# Mutations in a minibinder against an excinuclease ATPase subunit

The target is the excinuclease ATPase subunit from Acidovorax.

Target sequence: MRMKKTTTILALAVLAAASTTAAHAEKVLMLPLEEAVQLGLAQKKLDGSVKFYLSGAPTPEGGTAIGEETANRRTASGGKSKEEACHWVALSTLIALEEFAKKRGANAVVDLHSSFKGKVYKDPVNYECHAGNMLTGVTFKGTYVRFGQ

Starting binder sequence: DYEEILEAMLRNSGSPDPKEIFRQLMEAYRSHADREELLRAVAAILREYGFPEETIEEIQDLFEDAIEENQ

In silico complex, binder last:
Amino acid sequence: MRMKKTTTILALAVLAAASTTAAHAEKVLMLPLEEAVQLGLAQKKLDGSVKFYLSGAPTPEGGTAIGEETANRRTASGGKSKEEACHWVALSTLIALEEFAKKRGANAVVDLHSSFKGKVYKDPVNYECHAGNMLTGVTFKGTYVRFGQ
Amino acid sequence: DYEEILEAMLRNSGSPDPKEIFRQLMEAYRSHADREELLRAVAAILREYGFPEETIEEIQDLFEDAIEENQ
Repeated sequence: MRMKKTTTILALAVLAAASTTAAHAEKVLMLPLEEAVQLGLAQKKLDGSVKFYLSGAPTPEGGTAIGEETANRRTASGGKSKEEACHWVALSTLIALEEFAKKRGANAVVDLHSSFKGKVYKDPVNYECHAGNMLTGVTFKGTYVRFGQ
Repeated sequence: DYEEILEAMLRNSGSPDPKEIFRQLMEAYRSHADREELLRAVAAILREYGFPEETIEEIQDLFEDAIEENQ
């Protein structure tokens, strides 16, 4: 850490250290997954053939469980707000889950939740994003299911 | 692609020689099978170039992800 002005802060630069050292910490954001889904549909990167259901969200009855999968995606930070970068990397992760689901004959992913470095975060609306200074990332886990036809 | 992400991180870092750092990190990845040995080598390289410890940890996270993807 090169912002060693913290020692000068004994007298003078406490505010500056607080302002500048905020760039040292990874930020953890809880963001609505639906924003990433709608981004993917609008950009035609998701085709809507696979439905994503977060843990605790209502799901259809009668599905056939096919398997579980974890998808882990990262992107270089920069050029975007942390929220925007998070939605793009979450979308990248949803694209991967869509491809895995299609290959296995699934049309849905249920019990979808965040599992960054093995730490589970389940919420019926939000996903967990880790927005660092240089690297932004998410990890999603879910169960592939085929509903109906 | 982990390689593309690493290249972008290094270009954005402001380092004077991002291509050489990339080469050294990729050589470390290819020459170390053990996770702990690789992460130590990555850190040692980046410290020699003066990277902040937070950035080193972020780059180490990328290498951990690459290792787990290849399991």

All structures and binding effects are computational predictions, with no experimental measurements behind them.

1. E54Q+E58D+D65S alters the binder's fourth helix. Glu54 hydrogen-bonds to the backbone of target Ala25, Glu58 to that of target Asn133, Met134 and Leu135, and Asp65 engages target Asn72 and Arg74. The combination is a predicted loss for binding. No reliable pose emerges. Aspartate may fall short of the backbone, and serine cannot keep the Arg74 salt bridge, but these effects are not separated.

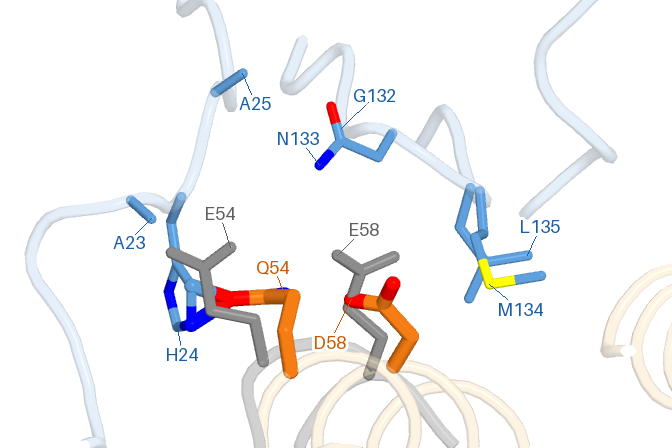
E58D and E54Q with target Ala25 and Asn133 to Leu135, showing old side chains in gray, new ones in orange and target residues in blue. These views use one predicted model apiece and draw its polar contacts as dashes; some don't hold up in repeat predictions, and the text doesn't count them.

2. E58K changes only binder Glu58, which also packs against target Gly132, Met134 and Leu135. Predicted engagement of the target wanes, and the binder has no well-defined placement. A carboxylate can accept hydrogen bonds from consecutive backbone NH groups whereas lysine cannot, which probably explains the loss.

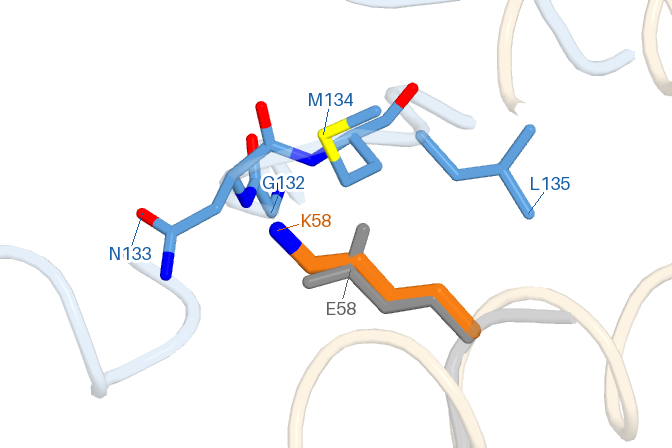
E58K overlaid on the earlier pose, with target Gly132 to Leu135.

3. P52E+E54H+E58L replaces the binder's loop residue Pro52, which has no lasting contact, and both backbone-binding glutamates. The variant is predicted to bind worse, and its pose is uncertain. Leucine offers packing but no side-chain hydrogen bonds, a plausible cause, although the other mutations may contribute.

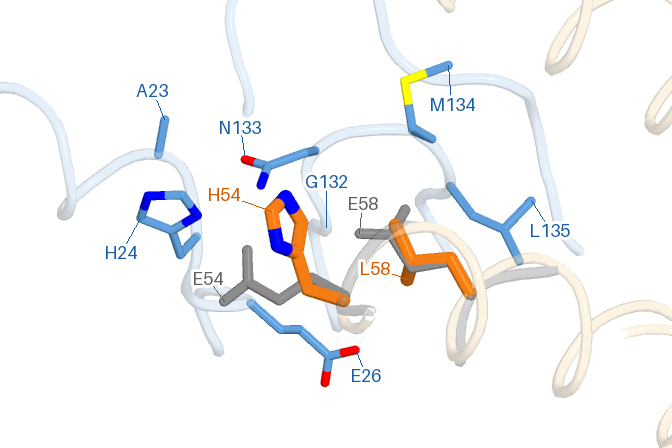
E58L and E54H overlaid on the earlier pose, with target Ala23, His24 and Gly132 to Leu135.

4. D65W removes the binder's hydrogen bond to target Asn72 and salt bridge with target Arg74. With it, the binder appears in the model to bind far more tightly, and this variant becomes the baseline. Trp65 hydrogen-bonds to the Asn72 backbone and packs against target Arg73 and Arg74; its broad ring probably suits these long side chains on a strand. The pose shifts, bringing binder Ile5 against target Thr75, while binder Asp61 takes over the Arg74 salt bridge and packs against target Leu135.

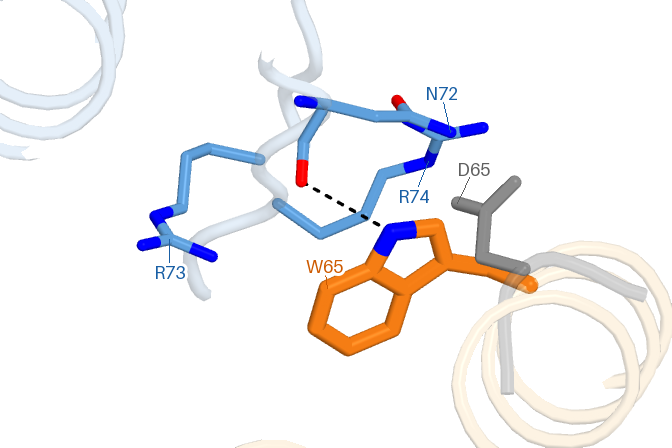
D65W with target Asn72, Arg73 and Arg74.

5. E54D+D61R+E64N targets the binder's Asp61, now paired with target Arg74 and Lys117, along with Glu54 and Glu64, which only graze the target. The variant probably binds much worse, by prediction, and adopts no dependable pose. Arginine at 61 would face two positive side chains, making repulsion a likely contributor.

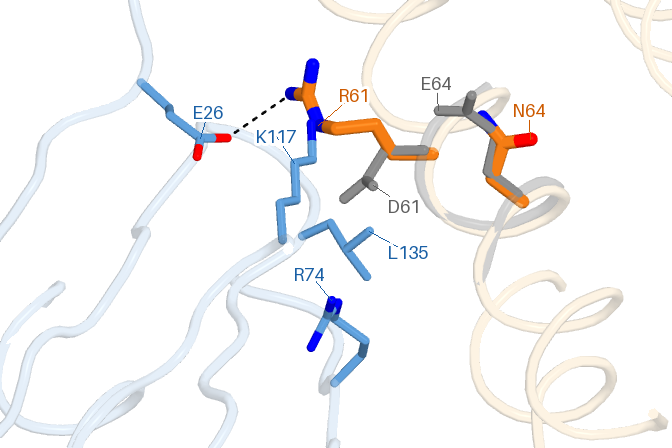
D61R and E64N with target Glu26, Arg74, Lys117 and Leu135.

6. E54T+E57H+W65D replaces two binder glutamates that brush target His24, and the tryptophan lying against target Arg73 and Arg74. It seems from the model that this variant binds much less strongly than the baseline. Asp65 recovers its former polar contacts, but the pose shifts and binder Asp61 leaves target Leu135. Thr54 and His57 make no lasting contacts. Read alongside variant 4, this suggests that the ring is worth more than a salt bridge at 65.

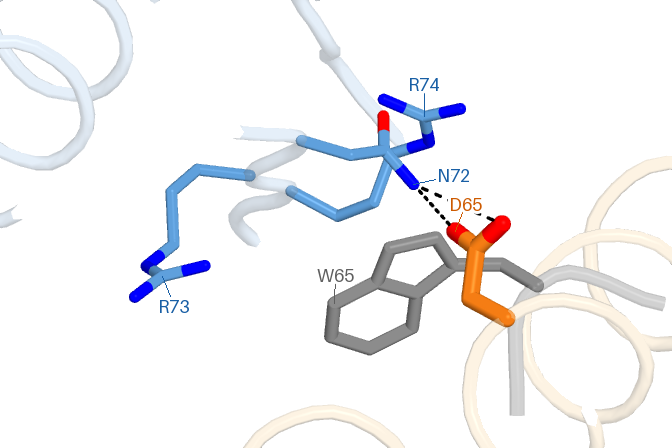
W65D with target Asn72, Arg73 and Arg74.

7. I5A+M9L+W65A changes Trp65 and two residues of the binder's first helix: Ile5, against target Arg74 and Thr75, and Met9, against target Met134 and Leu135. The combination is a large predicted loss for binding, with no credible pose. The two alanines remove much of the packing surface, a likely cause; the effect of Leu9 alone is unknown.

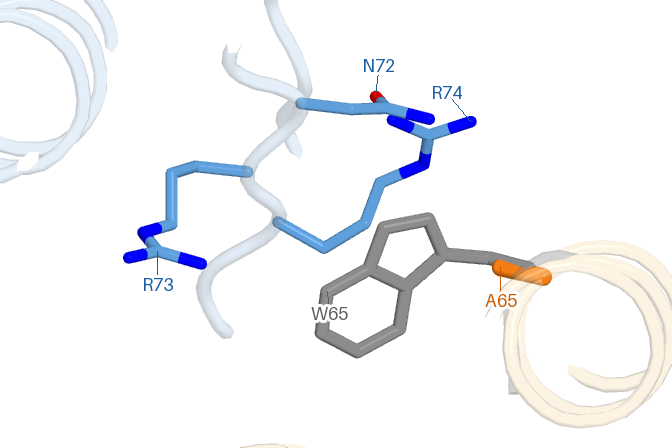
W65A overlaid on the earlier pose, with target Asn72, Arg73 and Arg74.

8. E57K+E58K+D61K reverses three binder charges: peripheral Glu57, backbone-binding Glu58 and salt-bridging Asp61. Computed engagement of the target wanes sharply, and the pose is unresolved. Lys58 is already unfavorable alone, and Lys61 probably adds repulsion from target Arg74 and Lys117.

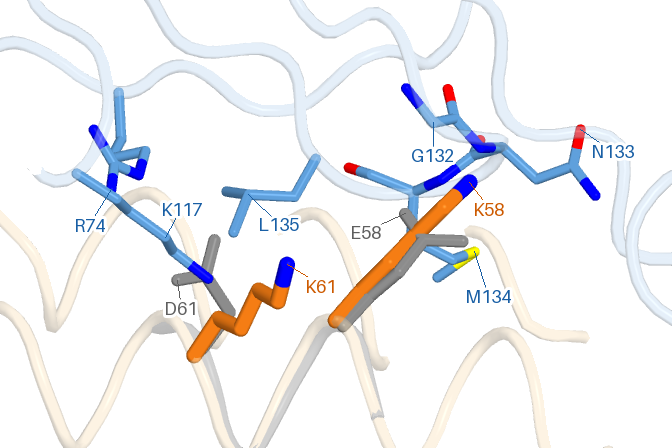
E58K and D61K overlaid on the earlier pose, with target Arg74, Lys117 and Gly132 to Leu135.

9. E57A truncates a binder glutamate that only skims target His24. The variant is predicted to bind about as well, and the baseline stays. Ala57 has no stable contact, and binder Thr55 no longer packs against target Met134. Neither contact seems essential.

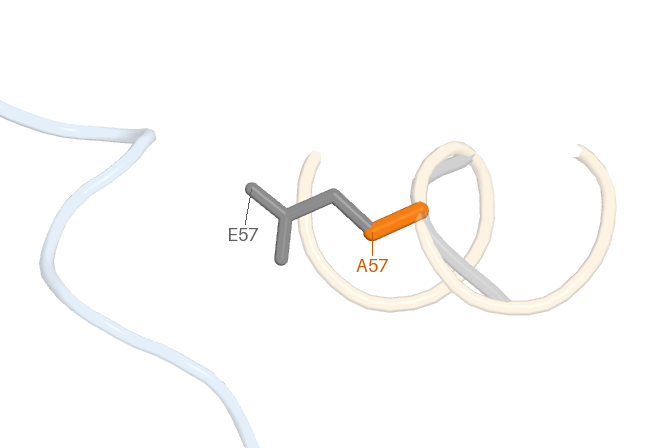
E57A with the old binder overlaid on the new pose and no target residue close enough to draw.

10. A8E+P52S+D61E changes binder Ala8, which grazes target Ala76, the noncontacting Pro52, and Asp61, which bridges target Arg74 and Lys117. With these mutations, the modelled binder appears to bind more tightly, and all three enter the baseline. Glu8 packs against Ala76, Glu61 keeps both salt bridges and the packing on target Leu135, and Ser52 stays clear. The longer side chains may reach the target more comfortably, but no single mutation can be credited.

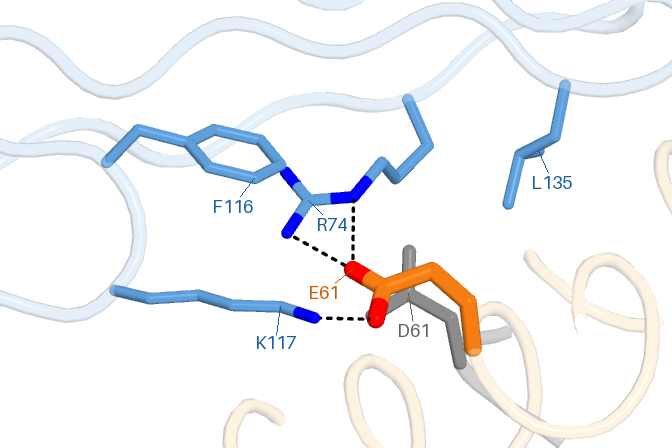
D61E with target Arg74, Phe116, Lys117 and Leu135.

11. E4D shortens a residue in the binder's first helix that has no regular target contact. The variant probably binds about equally, according to the prediction, and is not retained. Asp4 keeps the charge and likewise stays off the interface.

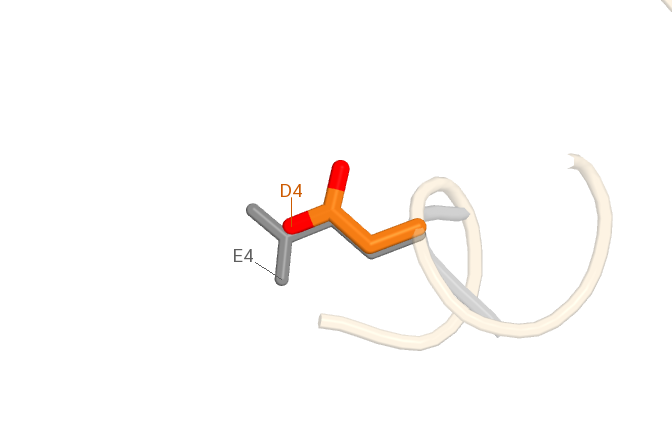
E4D, with no target residue close enough to draw.

12. E69Q neutralizes binder Glu69, at the end of the fourth helix and in marginal contact with target Asn72. It seems from the model that the variant binds about as strongly as the baseline, which stands. Gln69 remains marginal, and binder Thr55 loses its packing on target Met134. Charge at 69 appears unimportant in this background.

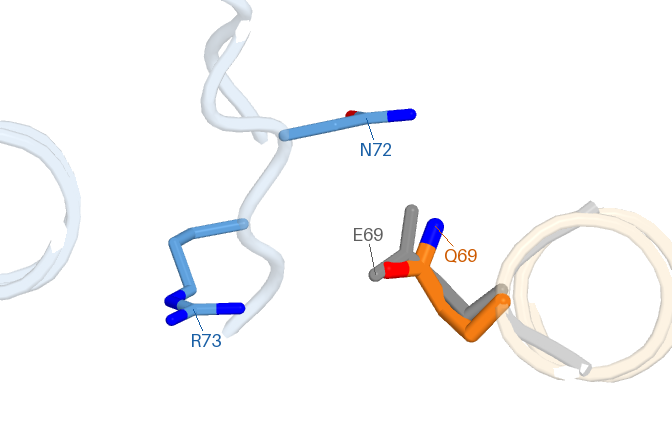
E69Q with target Asn72 and Arg73.

13. E54Q+E58N+E68P replaces the binder's backbone-binding Glu58, plus Glu54 and Glu68, which lightly touch target Ala25 and Asn72, respectively. The combination is a large predicted loss for binding, and no settled pose is found. Asparagine lacks glutamate's reach and charge, and proline may disrupt the end of the helix; either could be responsible.

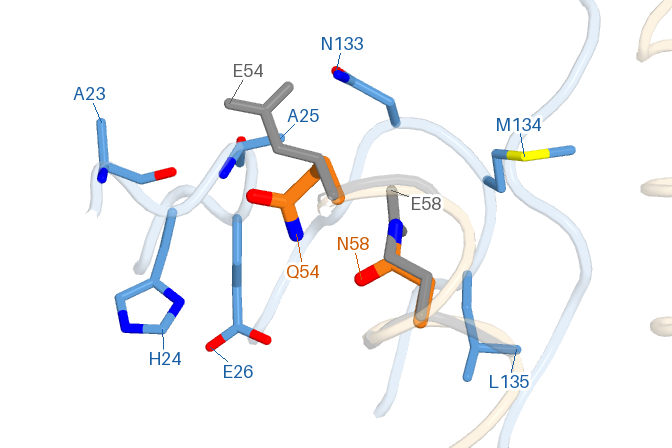
E58N and E54Q overlaid on the earlier pose, with target Ala25 and Asn133 to Leu135.

14. E27A removes a charge from the binder's second helix, where Glu27 has no persistent target contact. Predicted engagement persists essentially unchanged, so the baseline is kept. Ala27 is also off the interface. Binder Glu54 regains its hydrogen bond to the backbone of target Ala25, without evident benefit.

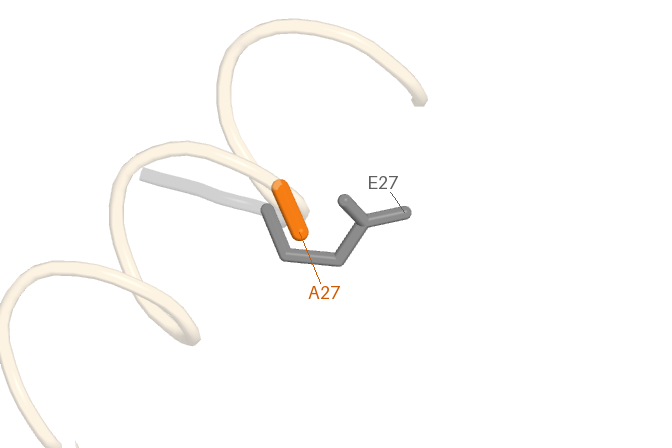
E27A, with no target residue close enough to draw.

15. E54S shortens binder Glu54, which only brushes target Ala25 in the baseline. The variant is predicted to bind about as well and is not carried forward. Ser54 makes no lasting contact. This tolerance suggests that the earlier losses involving position 54 stem mainly from the accompanying mutations.

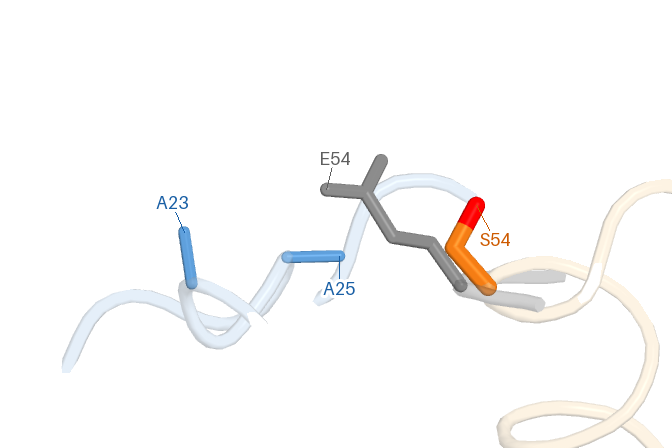
E54S with target Ala23 and Ala25.

16. S15H+Q24E+T55A changes two noncontacting binder residues, Ser15 in a loop and Gln24 in the second helix, along with Thr55, which rests against target Met134. With these, the binder appears in the model to bind more tightly, and the variant becomes the baseline. His15 and Glu24 stay off the interface, and Ala55 only grazes Met134. Binder Ile59 now packs against Met134, and binder Glu69 hydrogen-bonds to target Asn72. The smaller residue at 55 may let the helix settle closer, although its effect is not isolated.

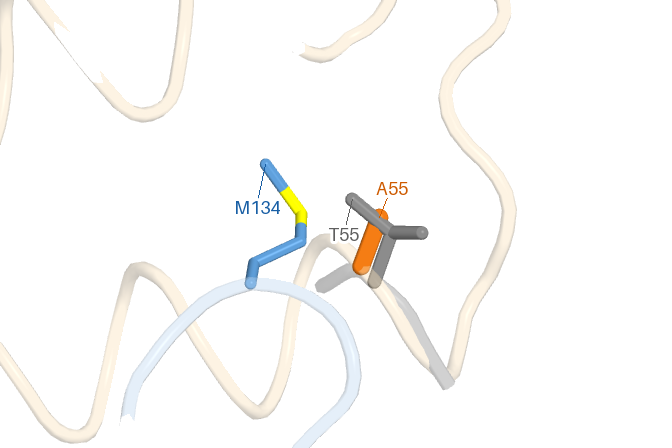
T55A with target Met134.

17. I67V trims a residue in the binder's fourth helix that has no sustained target contact. The variant probably binds about equally, by prediction, and the baseline stays. Val67 also makes no lasting contact, so the missing carbon likely matters little.

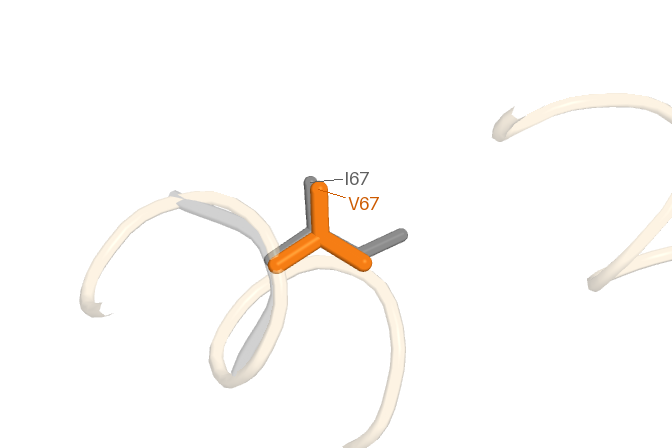
I67V with the old binder overlaid on the new pose and no target residue close enough to draw.

The best design is variant 16, which carries A8E+S15H+Q24E+P52S+T55A+D61E+D65W. It is predicted to bind far better than the starting binder, with a confidently modelled interface.

Final binder sequence: DYEEILEEMLRNSGHPDPKEIFRELMEAYRSHADREELLRAVAAILREYGFSEEAIEEIQELFEWAIEENQ

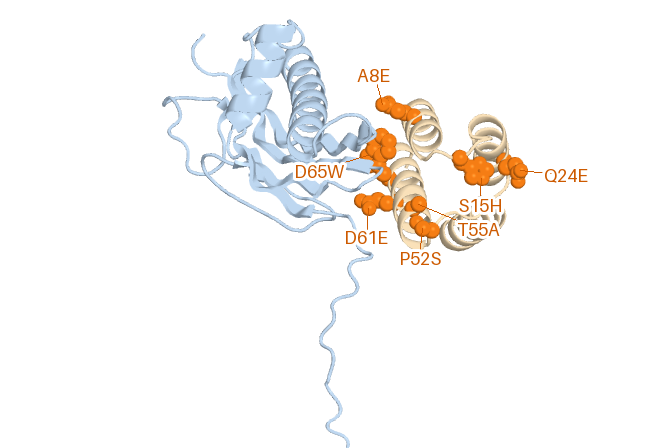
The final complex, with the target in pale blue, the binder in pale orange and side chains that differ from the start as orange spheres.

The predictions favor an interface carried by three positions on the binder's fourth helix. Position 58 calls for glutamate, hydrogen-bonded to the target backbone from Asn133 to Leu135; every variant replacing it fares worse, though only lysine is tested alone. Position 61 suits an acidic side chain facing target Lys117 and, in some poses, Arg74. Position 65 favors tryptophan, which packs against target Arg73 and Arg74 and hydrogen-bonds to the Asn72 backbone.

Around these, the binder's hydrophobic Ile5, Met9, Ile59 and Leu62 together cover target Arg74, Ala76, Met134 and Leu135, with binder Glu8 adding packing on Ala76. Binder positions 4, 27, 54, 57, 67 and 69 each tolerate the single mutation tried. The predictions argue against positive charge at 58 or 61, shorter or nonpolar replacements for Glu58, and small side chains in place of Trp65.